A lone tryptophan sat among the site's residues on this target, a mobile element protein from Pseudomonadota. It belonged to a helix that also carried two arginines and a tyrosine, next to a short strand.

The target sequence: MAETTLFVGIDVAKAKFDVALLTTEGKYHSKAFPNHPVGYRQFVAWLGRYEAREAHLCMEATGAYGRNLARYLSQQQLLVSVVNPAQIHAFGKTELTRAKTDKADARLIARYCRMHRPAAWVSPAEEIVALQALI

The starting design, an 87-residue minibinder: RTITLDVEITYKKDGNAIYTVNGETNTVKKDEASLEKGEDFAFALDVEDNEATIIVEFYDGNVITVVIEFDGIKKGDTVTLTIIHEQ

The predicted pose of the binder on its target:
């Protein structure tokens, strides 16, 4: 029932991922982490520093690069959504602000998450277990 | 078998840090966490707001987390520690 007031946009690349924590005051805290299991642990610790483990985390569906991160975050029982890049791109145009560089992508994703509150991502392992239970 | 990490961290006034793990020196920016892989472990360091967080993942699956607060330490000072893991 409680709705989060903190949102995190996650822009995943091959070697790293950039995050932007959007606060209730409309400010951003930004950082980059290695796209590696130890980097996932660093990110979760960073969320704890800002008392933001309840934040709604959001990333674009970027194929294989984001899958392990999304799985890790879900396993940590964090609220994570994976959203079609076309929806993020369309949202950016409606804000009448277009990013001139890729540096703004995590912030844009965070604002999308605040506005649309997309559904939580369901990991493939959880989907398999649920299907087996129906049989 | 014993795995030892001798760690030195120098916190810079610009918020970045210089660190050494078993004699190998690297830099971490305050806006980007670092990762270094060794033979027996992955070492990660993140610095922010006068705090350093160290995560060491040993290839046997064990993880050690250390948080160091630089409050009261002059920028440019070096903090040292030793992390020891028995496998």
């Amino acid at each position: 029932m409680a709705e989060t007031t903190l949102f995190v946009g996650i822009d995943v690349a091959k070697a790293k991922f950039d995050v932007a924590l959007l606060t209730t005051e409309g400010k951003y805290h930004s950082k980059a982490f290695p796209n590696h299991p130890v980097g996932y642990r660093q990110f979760v610790a960073w969320l704890g520093r800002y008392e933001a483990r309840e934040a709604h985390l959001c990333m674009e569906a970027t194929g294989a690069y984001g899958r392990n991160l999304a799985r890790y975050l879900s396993q940590q029982q964090l609220l994570v959504s994976v959203v079609n890049p076309a929806q993020i791109h369309a949202f950016g145009k409606t804000e009448l602000t277009r990013a001139k560089t890729d540096k703004a992508d995590a912030r844009l994703i965070a604002r999308y998450c605040r506005m649309h509150r997309p559904a939580a991502w369901v990991s493939p392992a959880e989907e398999i277990v649920a299907l087996q239970a129906l049989i | 078998r014993t795995i030892t990490l001798d760690v030195e961290i120098t916190y810079k006034k610009d918020g970045n840090a210089i660190y050494t793990v078993n004699g190998e020196t690297n830099t971490v920016k305050k806006d980007e966490a670092s990762l270094e892989k060794g033979e027996d472990f992955a070492f990660a360091l993140d610095v922010e707001d006068n705090e350093a967080t160290i995560i060491v993942e040993f290839y046997d699956g064990n993880v050690i987390t250390v948080v160091i607060e630089f409050d009261g330490i002059k920028k440019g000072d070096t903090v040292t520690l030793t992390i020891i893991h028995e496998q």

All structures and binding outcomes here were computed predictions, and none was measured. Each variant made substitutions in the baseline, the best binder up to that point, and was compared with it.

## Positions 35, 42 and 44

Phenylalanine in place of Leu35, leucine in place of Ala42 and valine in place of Ala44 were predicted to impair binding. All three original side chains lay against or near the target's Val38, so enlarging them together may have crowded it. The variant could not be placed reliably, and the starting design remained the baseline.

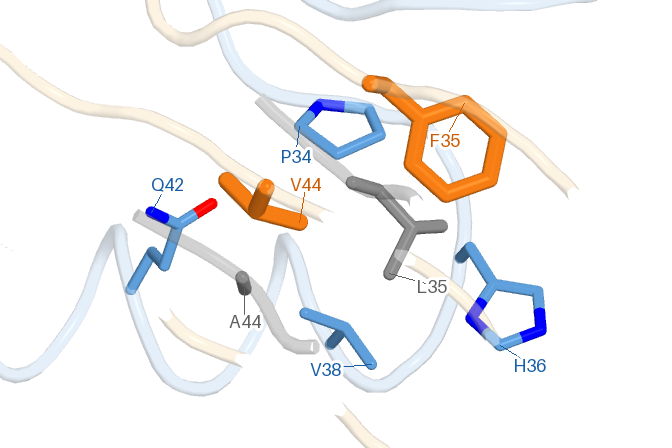
Leu35 to phenylalanine and Ala44 to valine near target Pro34, His36, Val38 and Gln42, with old side chains gray, new ones orange and target residues blue. These views use one predicted model apiece and draw its polar contacts as dashes; the text follows the consensus of the predictions, so the two can differ.

## Positions 37 and 55

Phenylalanine in place of both Lys37 and Ile55 was predicted to improve binding. Lys37 had only grazed the target's His36, whereas Phe37 rested against it. Phe55 kept isoleucine's contacts with target Arg41 and Gln42 and traded Val38 for Ala45. Elsewhere, binder Glu32 and Ala44 eased away from target Ala32 and Val38, respectively. Either ring may have helped by burying more surface, and this variant became the baseline.

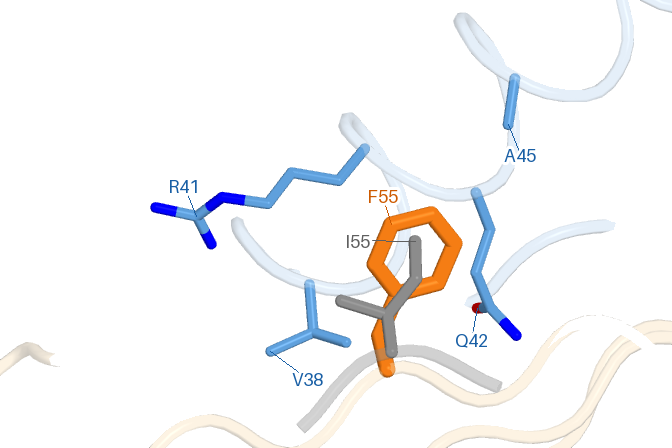
Ile55 to phenylalanine, with target Val38, Arg41, Gln42 and Ala45.

## Positions 30, 34 and 48

Tyrosine in place of Lys30, valine in place of Ser34 and lysine in place of Glu48 were predicted to impair binding severely. Glu48 had formed salt bridges with target Lys31 and Arg49 and hydrogen bonds with target Trp46 and Tyr50, while the other two made backbone hydrogen bonds. No dependable arrangement emerged, but a lysine between two positive charges would probably be repelled.

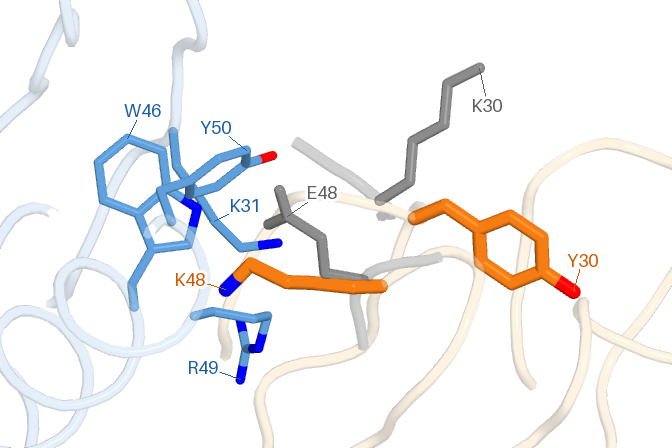
Glu48 to lysine and Lys30 to tyrosine, overlaid on the baseline near target Lys31, Trp46, Arg49 and Tyr50.

## Positions 45 and 46

With glutamate in place of Leu45 and glycine in place of Asp46, predicted binding was greatly impaired. Leu45 had scarcely reached target Gln42, but Asp46 had paired with target Lys31 and Arg49. The new contacts were uncertain, though glycine cannot form those salt bridges and may also have loosened the binder's strand.

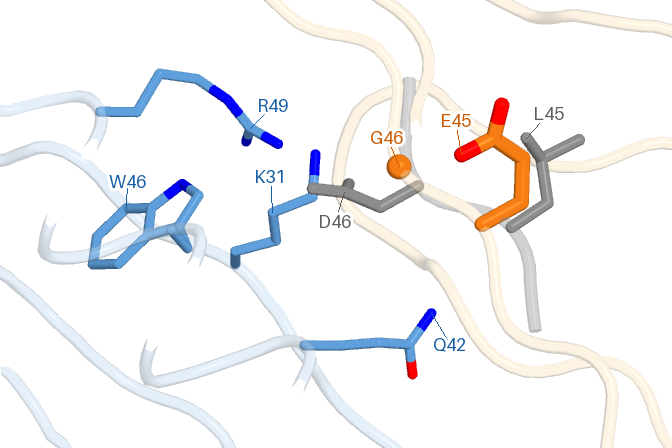
Asp46 to glycine and Leu45 to glutamate, overlaid near target Lys31, Gln42 and Arg49.

## Positions 47, 48 and 57

Threonine in place of Val47, aspartate in place of Glu48 and glutamine in place of Glu57 sharply impaired predicted binding, leaving the pose unresolved. Val47 had made a backbone hydrogen bond to target Lys31. Aspartate kept Glu48's charge but perhaps lacked its reach, while neutral glutamine could not reproduce Glu57's salt bridge to target Arg41.

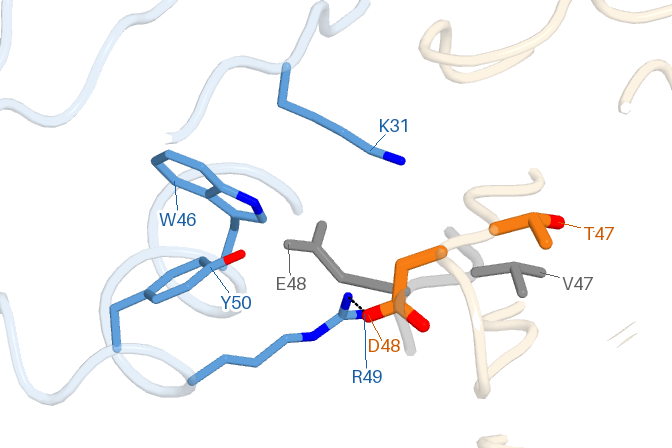
Glu48 to aspartate and Val47 to threonine, with target Lys31, Trp46, Arg49 and Tyr50.

## Positions 35 and 37

A variant with glutamine in place of Leu35 and isoleucine in place of Phe37 was predicted to impair binding heavily. Leu35 had covered the target's Pro34, His36 and Val38, with Phe37 also against that histidine. A polar amide may suit this largely nonpolar patch poorly, although there was no trustworthy structure to check.

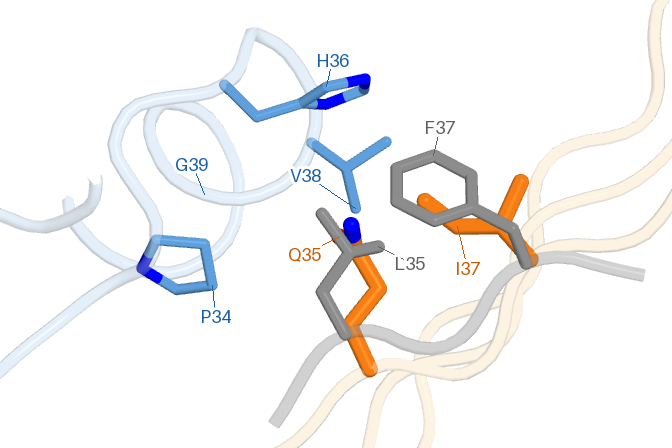
Leu35 to glutamine and Phe37 to isoleucine, overlaid near target Pro34, His36 and Val38.

## Positions 35 and 55

Serine in place of Leu35 and tyrosine in place of Phe55 greatly impaired modelled binding, with no clear placement on the target. Serine offered little of leucine's greasy surface. Tyrosine added a hydroxyl to a ring that had lain against target Arg41, Gln42 and Ala45, where it may have lacked room or a partner.

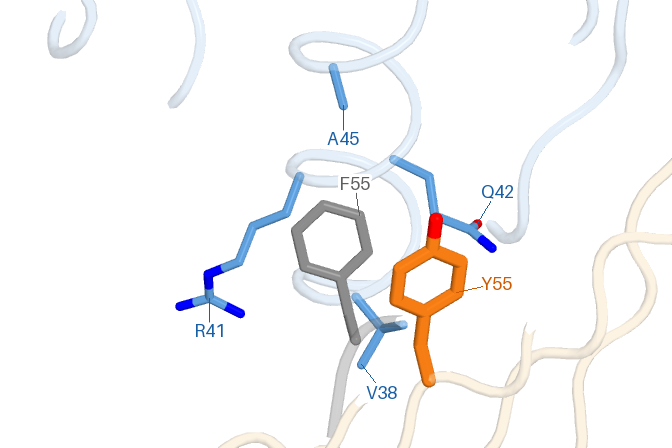
Phe55 to tyrosine, with target Val38, Arg41, Gln42 and Ala45.

## Positions 48 and 51

Glutamine in place of both Glu48 and Glu51 was predicted to impair binding strongly. Both glutamates had formed salt bridges to target Arg49, and Glu48 another to target Lys31. The new interface was undetermined, but glutamine preserves glutamate's size and can still hydrogen-bond, which suggested that charge mattered here.

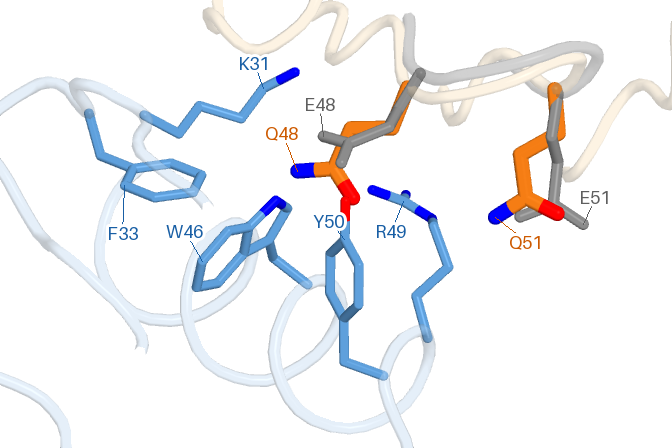
Glu48 and Glu51 to glutamine, overlaid near target Lys31, Trp46, Arg49 and Tyr50.

## Positions 32 and 63

With arginine in place of Glu32 and phenylalanine in place of Val63, predicted binding was severely impaired and the pose uncertain. Glu32 had only brushed target Lys31 and Ala32, as Val63 had target Arg41. Such faint contacts did not explain the result.

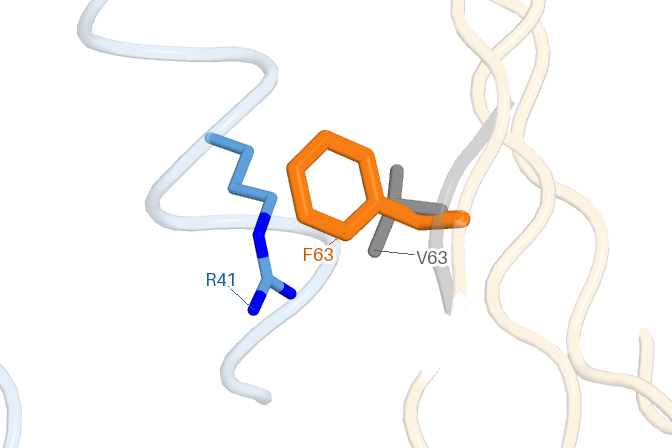
Val63 to phenylalanine, overlaid beside target Arg41.

## Positions 37 and 57

Tryptophan in place of Phe37 and glutamine in place of Glu57 were predicted to impair binding by a wide margin. Phe37 had leaned on target His36, while Glu57 had touched target Val38 and paired with target Arg41. Without a reliable complex, both the larger ring and the missing charge remained plausible causes.

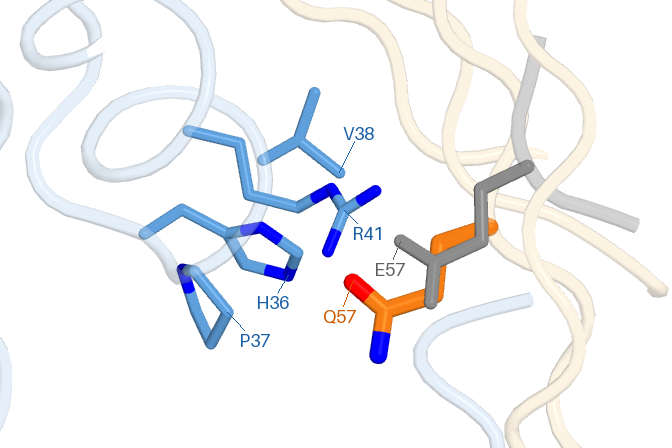
Glu57 to glutamine, with target His36, Pro37, Val38 and Arg41.

## Positions 31, 47 and 55

Tyrosine in place of each of Asp31, Val47 and Phe55 badly impaired predicted binding, and no convincing pose was found. Asp31 and Val47 had made backbone hydrogen bonds to target Ala32 and Lys31, respectively. Bulky rings might have distorted that pairing, or the hydroxyl at binder position 55 might have fitted poorly against the helix.

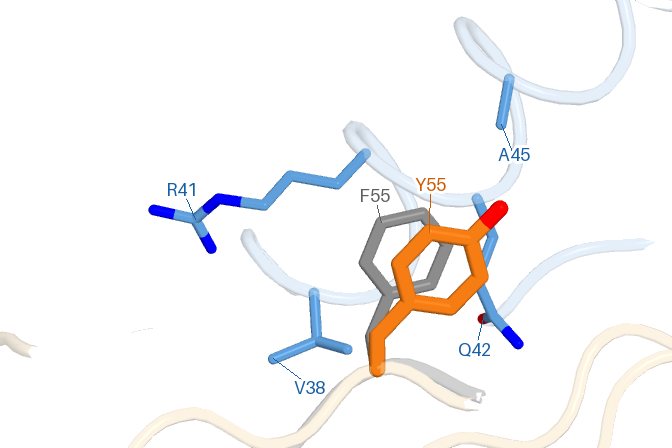
Phe55 to tyrosine, overlaid near target Val38, Arg41, Gln42 and Ala45.

## Positions 44, 46 and 55

Threonine in place of Ala44, alanine in place of Asp46 and tyrosine in place of Phe55 were predicted to impair binding greatly. Threonine added bulk where Ala44 had met target Gln42, alanine removed the acid facing target Lys31 and Arg49, and Tyr55 was again a suspect. The new geometry was too uncertain to interpret.

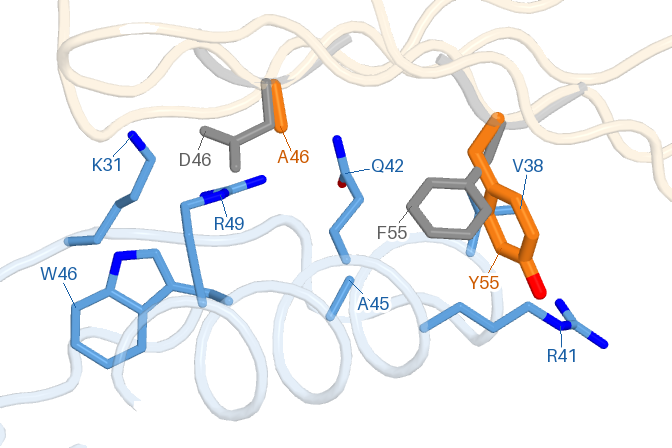
Phe55 to tyrosine and Asp46 to alanine, overlaid near target Lys31, Arg41, Gln42 and Arg49.

## Positions 37 and 63

Leucine in place of Phe37 and alanine in place of Val63 impaired computed binding. Both side chains shrank, possibly offering less surface to target His36 and Arg41, though the valine's contact had been marginal. The variant's own contacts could not be established.

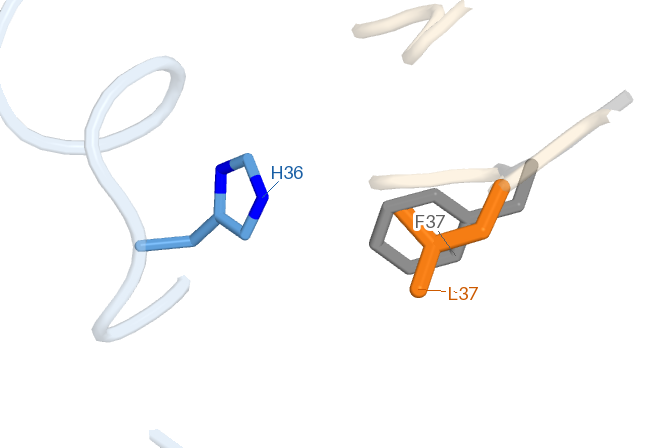
Phe37 to leucine, beside target His36.

## Positions 31 and 37

Serine in place of Asp31 and tryptophan in place of Phe37 were predicted to impair binding. Ser31 kept the backbone hydrogen bond with target Ala32, and Trp37 still lay against target His36, but binder Asp46 lost its salt bridge to target Arg49. Since Trp37 could be accommodated here, Gln57 looked the likelier problem in the earlier tryptophan variant.

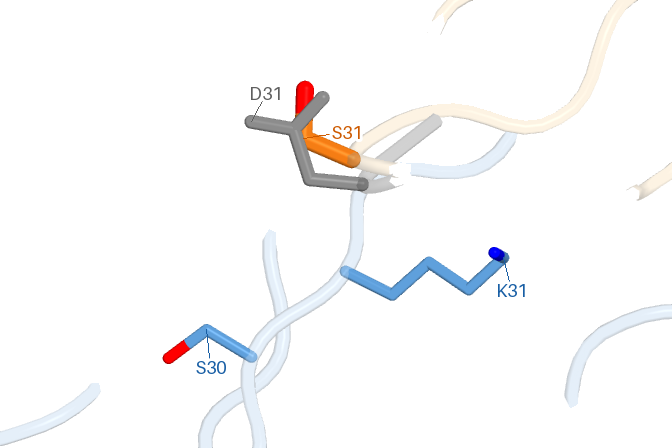
Asp31 to serine, with target Ser30 and Lys31.

## Positions 30, 33 and 48

With glutamine in place of Lys30, glycine in place of Ala33 and arginine in place of Glu48, predicted binding was heavily impaired and the placement unclear. Lys30 and Ala33 had made backbone hydrogen bonds to the target's strand. Glycine may have slackened that loop, while arginine brought a positive charge to the position facing target Lys31 and Arg49.

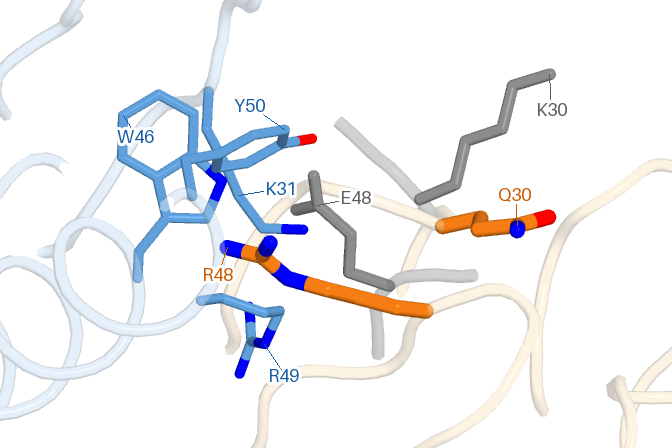
Glu48 to arginine and Lys30 to glutamine, overlaid near target Lys31, Trp46, Arg49 and Tyr50.

## Positions 32, 34 and 48

Aspartate in place of both Glu32 and Ser34, with leucine in place of Glu48, was predicted to impair binding severely. No credible complex resulted. Leucine could supply none of Glu48's salt bridges or side-chain hydrogen bonds, probably a greater cost than changing Glu32, which hardly met the target, or Ser34, with its backbone bond to target Gln42.

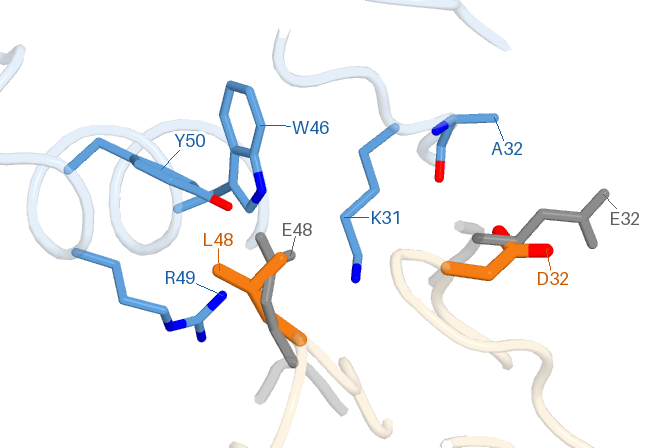
Glu48 to leucine and Glu32 to aspartate, overlaid near target Lys31, Ala32, Trp46, Arg49 and Tyr50.

## Positions 53 and 55

Aspartate in place of Thr53 and isoleucine in place of Phe55 improved predicted binding. Threonine's hydrogen bond to target Arg49 became a salt bridge, and the restored isoleucine regained target Val38 while giving up Ala45. Either the charge pairing or the nonpolar fit could have helped, and both substitutions entered the baseline.

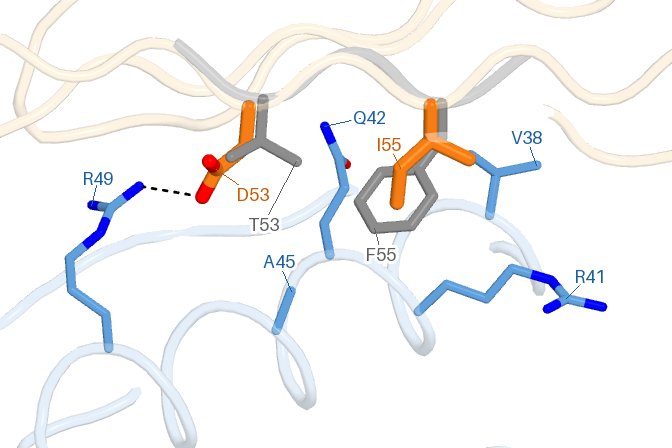
Phe55 to isoleucine and Thr53 to aspartate, with target Val38, Arg41, Gln42, Ala45 and Arg49.

## Positions 33, 37 and 53

Valine in place of Ala33, glutamate in place of Phe37 and threonine in place of Asp53 were predicted to improve binding greatly. Val33 kept alanine's backbone bond to target Ala32 and contact with Phe33, and also reached target Pro34 and Gln42. Glu37 hydrogen-bonded to target His36 where the ring had simply rested. Thr53 exchanged the salt bridge to target Arg49 for a backbone hydrogen bond to target Gln42.

Binder Ala42 and Ala44 settled against target Val38, and Ala44 gained a backbone bond to target Gln42. Meanwhile, binder Leu35 left that valine, and binder Ser34 and Val47 lost their backbone bonds to the target. Val33 may have filled space between the target's strand and helix, but no substitution could be credited alone. This variant became the baseline.

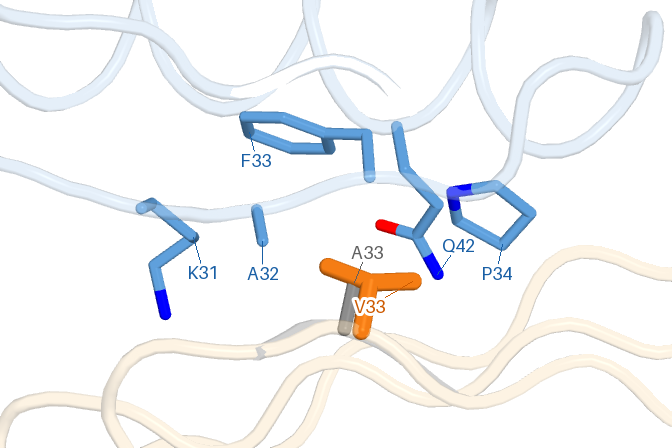
Ala33 to valine, with target Ala32, Phe33, Pro34 and Gln42.

## Positions 51 and 54

Serine in place of Glu51 and lysine in place of Ile54 were predicted to impair binding sharply, and the pose became unreliable. Serine could not keep the salt bridge to target Arg49. Ile54 had only skimmed target Gln42, so any harm from lysine may have come through the binder's own fold.

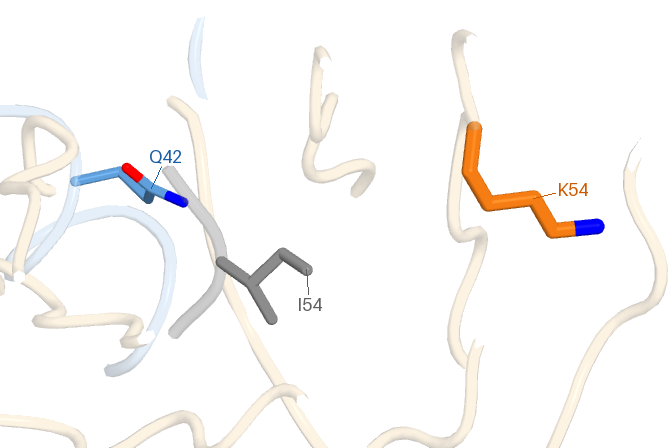
Ile54 to lysine, overlaid beside target Gln42.

## What the target wanted

The best design overall was the variant carrying Val33, Glu37 and Thr53: RTITLDVEITYKKDGNAIYTVNGETNTVKKDEVSLEEGEDFAFALDVEDNEATIIVEFYDGNVITVVIEFDGIKKGDTVTLTIIHEQ

It was predicted to bind far better than the start. Because positions 53 and 55 had reverted, it differed only by valine in place of Ala33 and glutamate in place of Lys37.

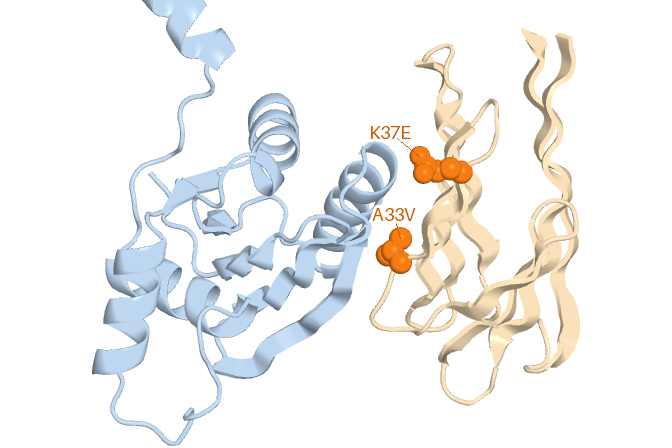
The final complex, with the target pale blue, the binder pale orange and side chains that differ from the start as orange spheres.

The predictions favored a binder loop whose positions 30, 31 and 33 made backbone hydrogen bonds to target Lys31 and Ala32. Alongside it, they favored a compact branched side chain at binder position 33, leucine at 35 against target Pro34 and His36, and a hydrogen-bonding glutamate at 37. Against target Val38, Arg41 and Gln42, the best binder kept small alanines at 42 and 44 and isoleucine at 55.

They also favored acids opposite the target's positive charges: binder Asp46 and Glu48 for target Lys31, Glu51 for target Arg49, and Glu57 for target Arg41. Glu48 also hydrogen-bonded to target Trp46 and Tyr50, and every variant replacing it fared far worse.

Substitutions always came in groups, so these preferences remained inferences. Within that limit, the predictions argued against removing or reversing those charges, shortening Glu48, making position 35 polar, putting tyrosine at 55, or adding bulk at several positions around the target's Val38.